The starting design is a 118-residue nanobody that sits against the strands of its target, a DUF3617 family protein from Sphingomonas. All structures and binding effects described here are computed, not measured.

Target sequence: MTGRVRYAFLGVALTAAAPATLLSQIAPGLWEFSGPRNAPVRRVCLREPEVLARVEHQRRNCTQSIVRNDSITAIVDYTCPGAGFGNSKITMLTPRSMRIETQGISGEAPFAYVVQARRIGPCPAH

Starting nanobody: QVQLVETGGGLVQAGGSLRLSCATSGFTFESPVKGWYRQAPGKERELVASIFTGGRTYYADSVKGRFTISRDNAKNTISLEMNSLKPDDTAVYYCNILRITDGGDDNWGQGTQVTVSS

Numbering is sequential along each chain, not an antibody scheme, and residues belong to the nanobody unless identified as the target's. In the CDR2 loop, F52 lies across target F85, Q103, G104 and I105, while T53 hydrogen-bonds to target Q103 through both backbone and side chain. R56 and Y58 lean on target F85, with Y58 also reaching target I105. V33 in CDR1 meets target Q103, and framework L47 meets target P110. In CDR3, L98 covers target P110 and F111, and I100 rests against target E101, A112, Y113 and V114.

Each variant is made from, and compared with, the best design so far, called the parent.

## Variant 1

If I introduce D102→E/G104→S, does binding go down?

Prediction: No, it goes up. The longer E102 keeps the negative charge and only grazes target R37, as D102 does. Position 104 has no lasting contact as either glycine or serine, so the contacts do not explain the gain. Both replacements are carried forward.

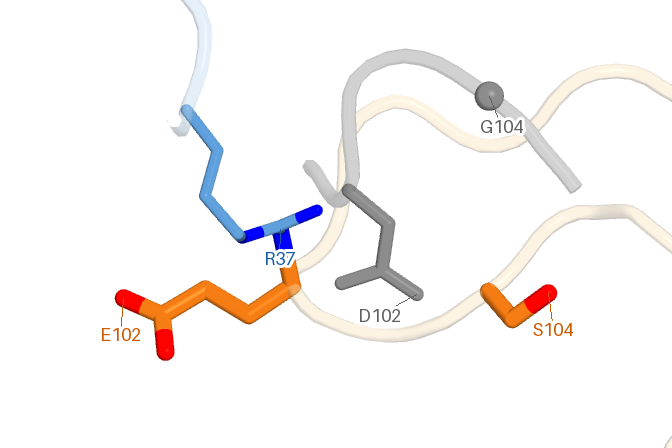
D102→E/G104→S near target R37, with old side chains gray, new ones orange and target residues blue. Each close-up shows one of several predicted models, with close polar atoms joined by dashes; the description keeps to bonds found in a majority of the models.

## Variant 2

Is binding lower or higher after L98→I/R99→P?

Prediction: Much lower. L98 presses against target P110, F111 and A112, whereas I98 merely brushes the last two. Position 99 skims target A112 either way. The nanobody shifts, taking Y58 off target F85 and I100 off target E101 and Y113. Proline restricts the backbone and may distort CDR3, though this pair does not isolate its effect.

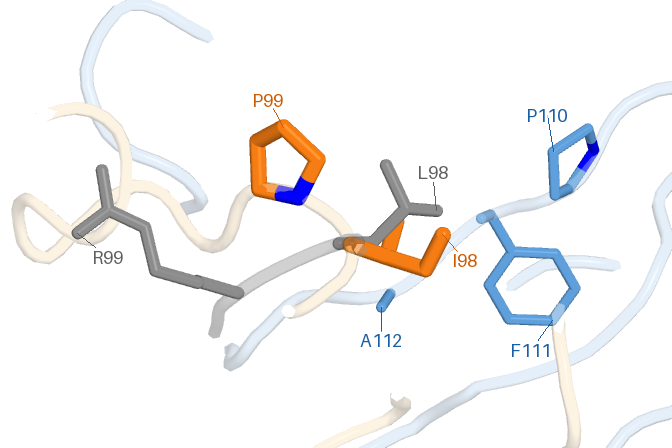
L98→I/R99→P beside target P110, F111 and A112.

## Variant 3

Does P32→Q/F52→Y compromise recognition of the target?

Prediction: Yes, recognition suffers. Q32 loses proline's light touch on target Q103 and A112. Y52 stays against target F85 and G104 and hydrogen-bonds to the latter's backbone, but gives up packing with target Q103 and I105. R56 gains a hydrogen bond to the backbone of target Y78. The new polar contacts may not repay the lost packing.

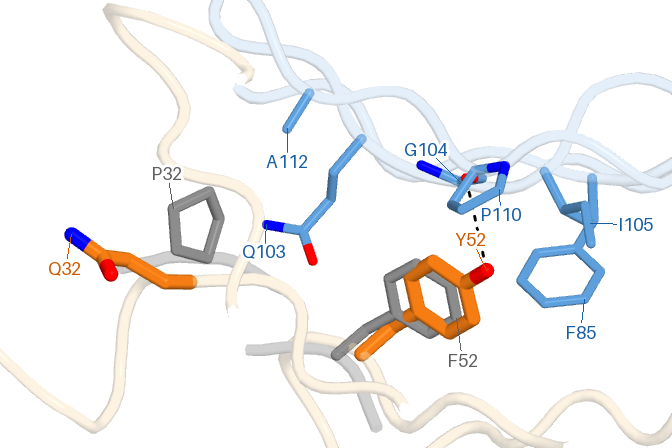
P32→Q/F52→Y with target F85, Q103, G104, I105 and A112.

## Variant 4

Does R56→F/G103→F help, hurt or make no difference?

Prediction: It hurts badly, and the variant cannot be placed reliably on the target. In the parent, R56 hydrogen-bonds to target T79 and lies against target F85, while G103 has no regular partner. A phenylalanine side chain cannot supply that bond, and a bulky ring replacing glycine could disturb CDR3. Either may contribute.

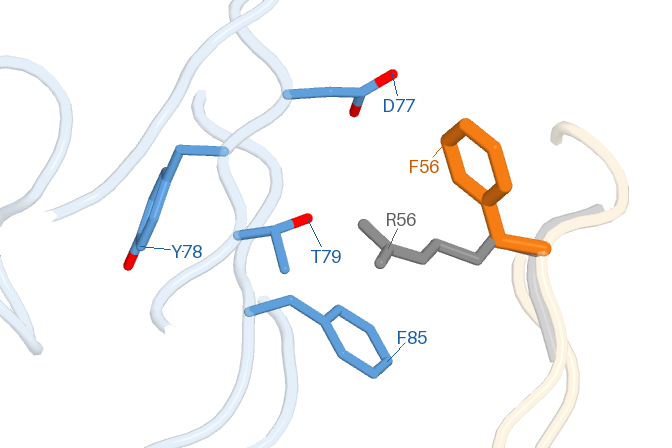
R56→F laid onto the parent's pose, near target D77, Y78, T79 and F85.

## Variant 5

Does R56→V/I100→N leave binding intact?

Prediction: No, it severely impairs binding. The short V56 loses target T79 and F85 and just reaches target D77. Polar N100 trades isoleucine's packing for glancing contact with target P110, F111 and A112. In the altered pose, F29 meets target E101 and Q103, and E30 forms a salt bridge with target K89, but L47 leaves target P110 and F52 leaves target Q103 and I105. Lost hydrophobic packing is a plausible cause.

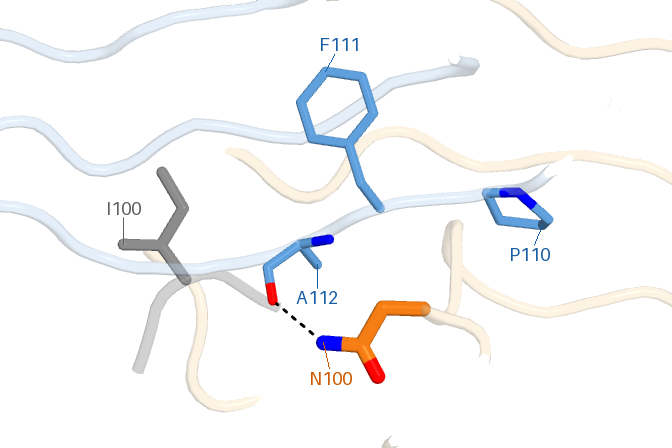
I100→N near target P110, F111 and A112, with the parent laid onto the new pose.

## Variant 6

Could S50→A/F52→W boost affinity for the target?

Prediction: No, it likely reduces affinity sharply, and no dependable pose emerges. In the parent, S50 sits at the edge of target I105 and P110, and F52 fits over target F85, Q103, G104 and I105. Tryptophan may be too large for that spot, although losing the serine hydroxyl could also matter.

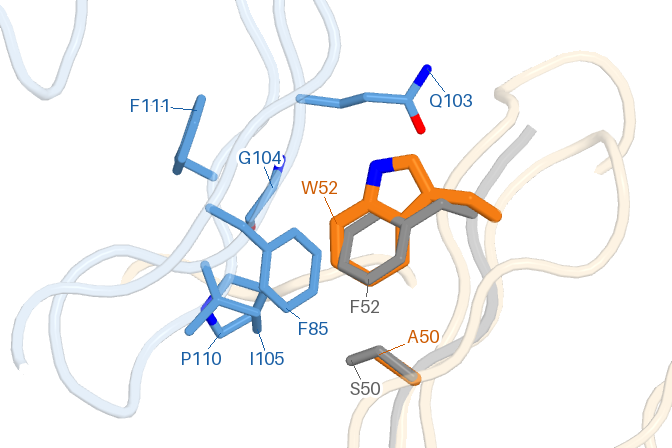
S50→A/F52→W laid onto the parent's pose, with target F85, Q103, G104, I105 and P110.

## Variant 7

If I introduce T53→I/R56→V, does binding go down?

Prediction: Yes, it drops steeply, leaving the nanobody's placement uncertain. The parent's T53 and R56 hydrogen-bond to target Q103 and T79, respectively. Neither new side chain can form such bonds, which suggests that this polar part of the site is poorly served by purely hydrocarbon partners.

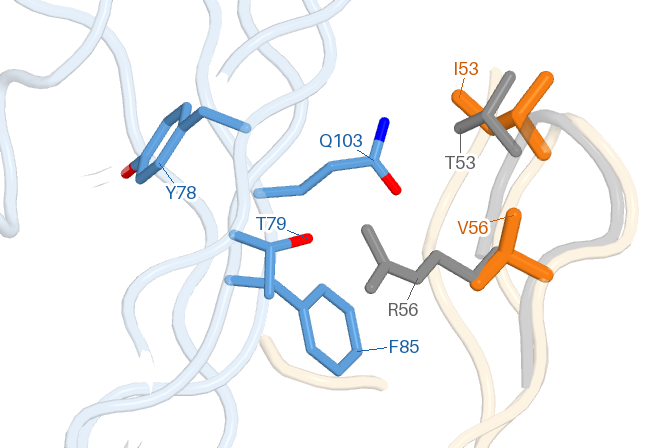
T53→I/R56→V laid onto the parent's pose, with target Y78, T79, F85 and Q103.

## Variant 8

Is binding lower or higher after G54→N/L98→I?

Prediction: Higher. Where G54 has no stable contact, N54 lightly touches target N87 and Q103, placing an amide near other amides. I98 keeps leucine's packing against target P110, F111 and A112. V33 also settles against target A112, and T53 against target Q103. The broader fit may explain the gain, though neither replacement can be credited alone. Both are carried forward, and the tolerance for I98 points to proline as the trouble in variant 2.

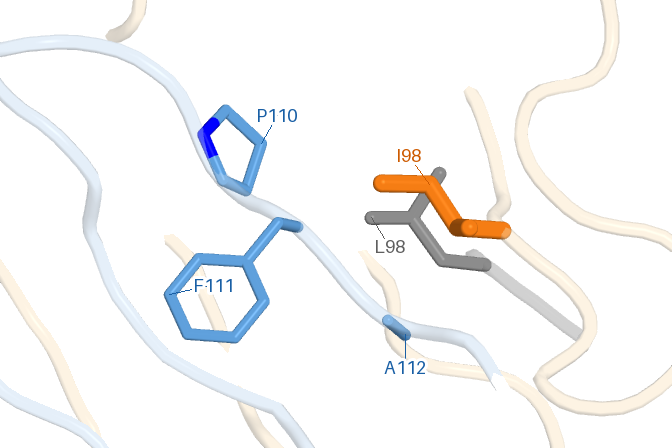
L98→I against target P110, F111 and A112.

## Variant 9

Does F29→L/D105→E compromise recognition of the target?

Prediction: Yes, recognition weakens. F29 has no persistent target contact, while L29 grazes target E101 and V114. Position 105 stays unengaged. The nanobody moves, and N54 gains a hydrogen bond to target D77, but packing is lost between T53 and target Q103, Y58 and target F85, and I98 and target F111. F29 may help shape CDR1 from within.

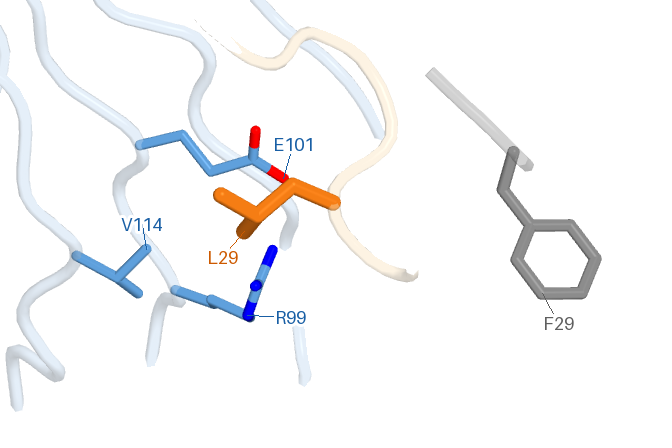
F29→L near target R99, E101 and V114, with the parent laid onto the new pose.

## Variant 10

Does T28→D/T53→S help, hurt or make no difference?

Prediction: It helps. Position 28 has no firm contact before or after. S53 lacks threonine's methyl group and no longer packs against target Q103, but keeps the backbone and side-chain hydrogen bonds to it. The S31 backbone now bonds to target Q103 too, N54 bonds to target D77, and I100 gains packing with target V114. V33 releases target A112, and I98 releases target F111. The smaller serine may let neighboring polar groups settle closer. Both replacements are carried forward.

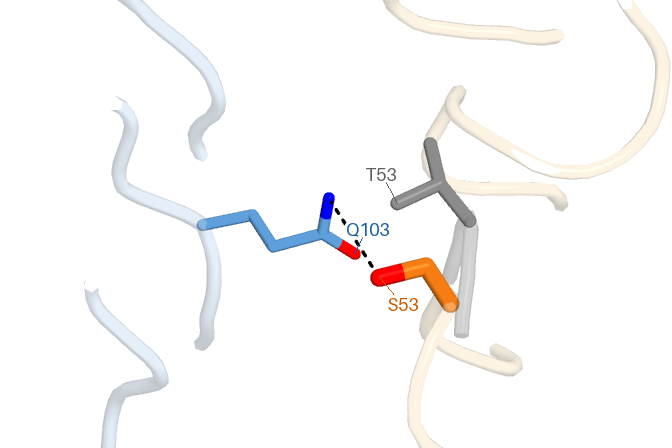
T53→S beside target Q103.

## Variant 11

Does K34→S/R99→P leave binding intact?

Prediction: No, it impairs binding. Position 34 has no consistent target partner in either form, and P99 loses arginine's faint contact with target A112. V33 and I100 gain packing with that alanine, but hydrogen bonds disappear between S31 and target Q103, N54 and target D77, and R56 and target T79. The effect seems indirect, perhaps through loop shape.

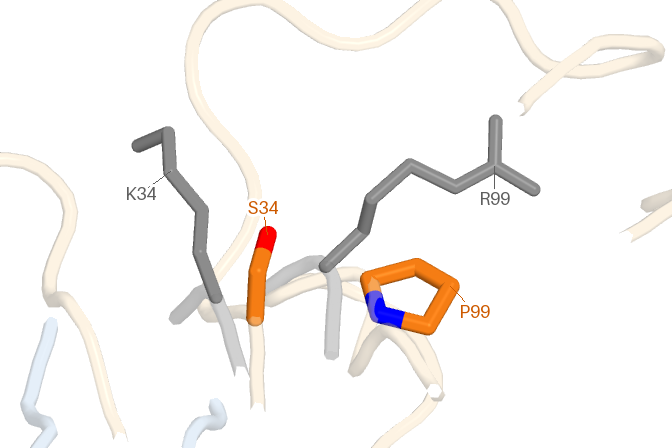
K34→S/R99→P, with no target residue near enough to draw.

## Variant 12

Could G103→E/D106→T boost affinity for the target?

Prediction: No, it likely reduces affinity greatly. Neither original residue engages the target steadily. E103 only brushes target R37, T106 finds no partner, and the S31 backbone loses its bond to target Q103. These small changes do not account for so large a drop.

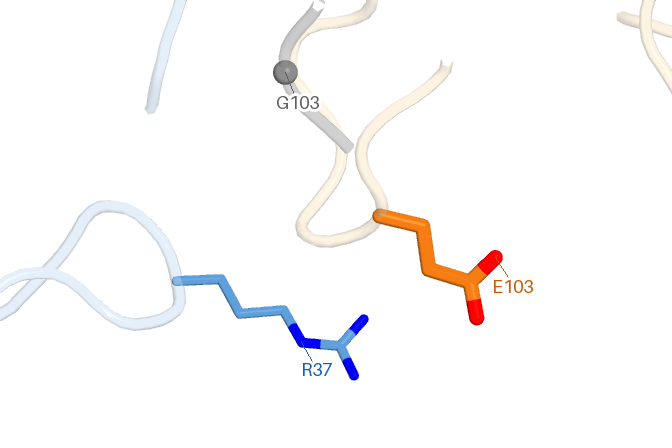
G103→E near target R37, with the parent laid onto the new pose.

## Variant 13

If I introduce R99→H/I100→V, does binding go down?

Prediction: Yes, it drops. H99 loses the marginal contact with target A112. V100, one carbon smaller than isoleucine, still rests on target Y113 and V114 but no longer on target E101. Isoleucine's extra reach may matter, although the histidine could share the blame.

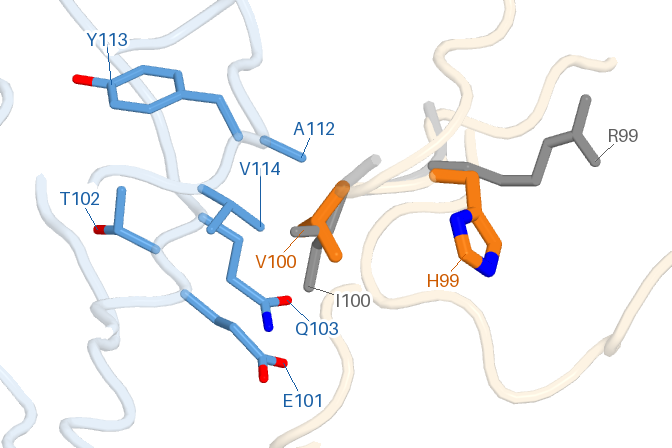
R99→H/I100→V with target E101, A112, Y113 and V114.

## Variant 14

Is binding lower or higher after R99→P/D105→E?

Prediction: Much lower. Position 99 still skims target A112, and position 105 remains uninvolved. The changes appear in CDR1, where P32 moves against target Q103 while S31 loses its hydrogen bond and V33 its packing there. As in variants 2 and 11, P99 accompanies a predicted loss, suggesting a backbone effect that spreads beyond CDR3.

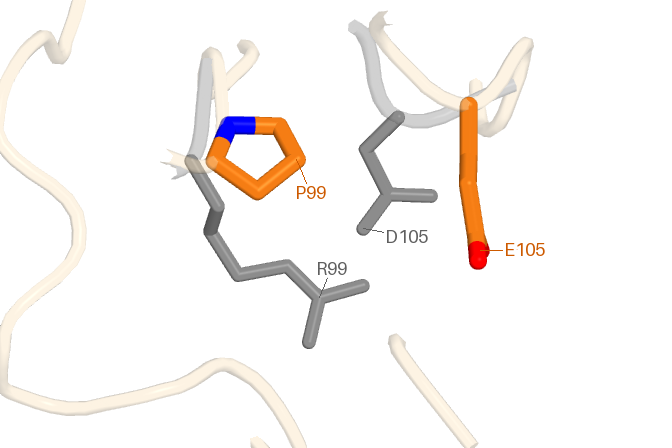
R99→P/D105→E, with no target residue close enough to show.

## Variant 15

Does F52→D/I100→R compromise recognition of the target?

Prediction: Yes, severely. D52 gives up the ring's packing and lies near target D77, another negative charge. R100 rests on target A112 instead of target E101, Y113 and V114. The nanobody repositions, with Y58 bonding to the backbone of target E108 and E102 forming a salt bridge with target R37, but S31 and S53 lose their bonds to target Q103. Charged side chains seem poor substitutes for these hydrophobic ones.

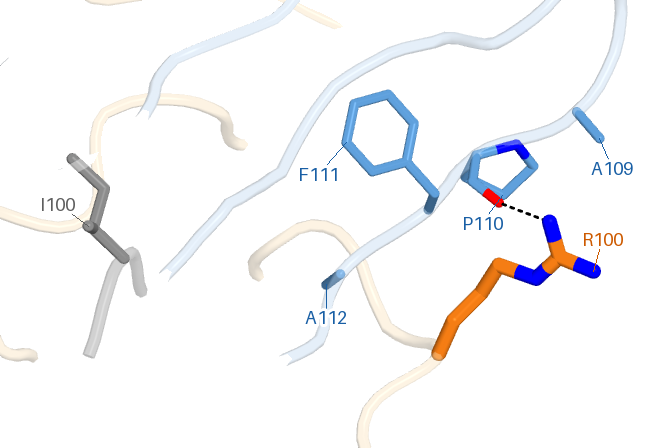
I100→R near target A109, P110, F111 and A112, with the parent laid onto the new pose.

## Variant 16

Does G103→E/D105→E help, hurt or make no difference?

Prediction: It is essentially neutral, and the parent stays. Unlike glycine, E103 lies against target R37 and forms a salt bridge with it, while position 105 remains free. E102 gains a backbone-to-backbone bond with target R37 and takes over target V114 from I100, which now meets target Q103. The cost of stripping water from the charges may offset the new contacts. Since E103 is tolerated here, D106→T becomes the likelier suspect in variant 12.

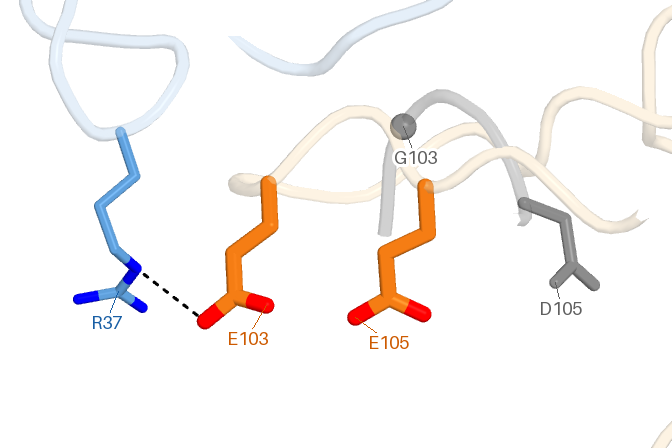
G103→E/D105→E near target R37, with the parent laid onto the new pose.

## What does this target want from a binder?

The best design is variant 10, which carries T28→D/T53→S/G54→N/L98→I/D102→E/G104→S. It is predicted to bind far better than the start, and its interface is modelled with confidence.

Final nanobody: QVQLVETGGGLVQAGGSLRLSCATSGFDFESPVKGWYRQAPGKERELVASIFSNGRTYYADSVKGRFTISRDNAKNTISLEMNSLKPDDTAVYYCNIIRITEGSDDNWGQGTQVTVSS

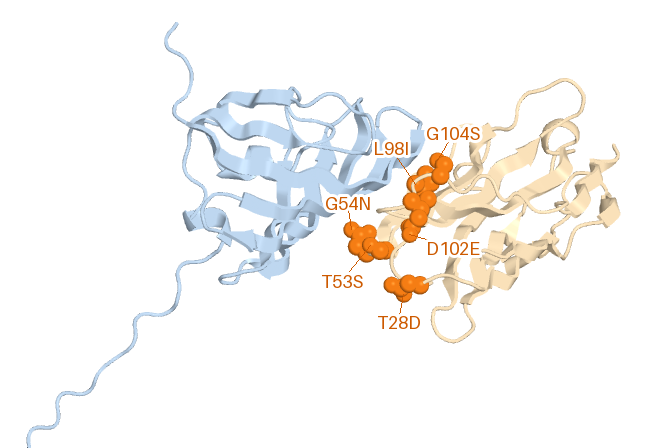
The whole final complex, with the target pale blue, the nanobody pale orange and side chains that differ from the start as orange spheres.

The predictions favor hydrophobic cover for the target's strands. Phenylalanine at 52 and tyrosine at 58 cover target F85 and I105. L47 and an aliphatic residue at 98 cover target P110, and isoleucine at 100 spans target E101, Y113 and V114.

Around that packing, they favor hydrogen bonds. Target Q103 is central, bonding to the S31 backbone and a small hydroxyl-bearing residue at 53 while V33 and F52 lie against it. Asparagine at 54 bonds to target D77 and rests on target N87, arginine at 56 bonds to target T79, and the T101 backbone bonds to target R37.

The predictions argue against proline at 99, a larger or charged residue at 52, hydrophobic replacements at 53 or 56, and smaller or polar ones at 100. They also suggest caution with F29 and D106, despite their lack of direct contact. Each warning is inferred from paired replacements. Added salt bridges bring no predicted gain in these variants, so preserving the packing and the bonds around target Q103 comes first.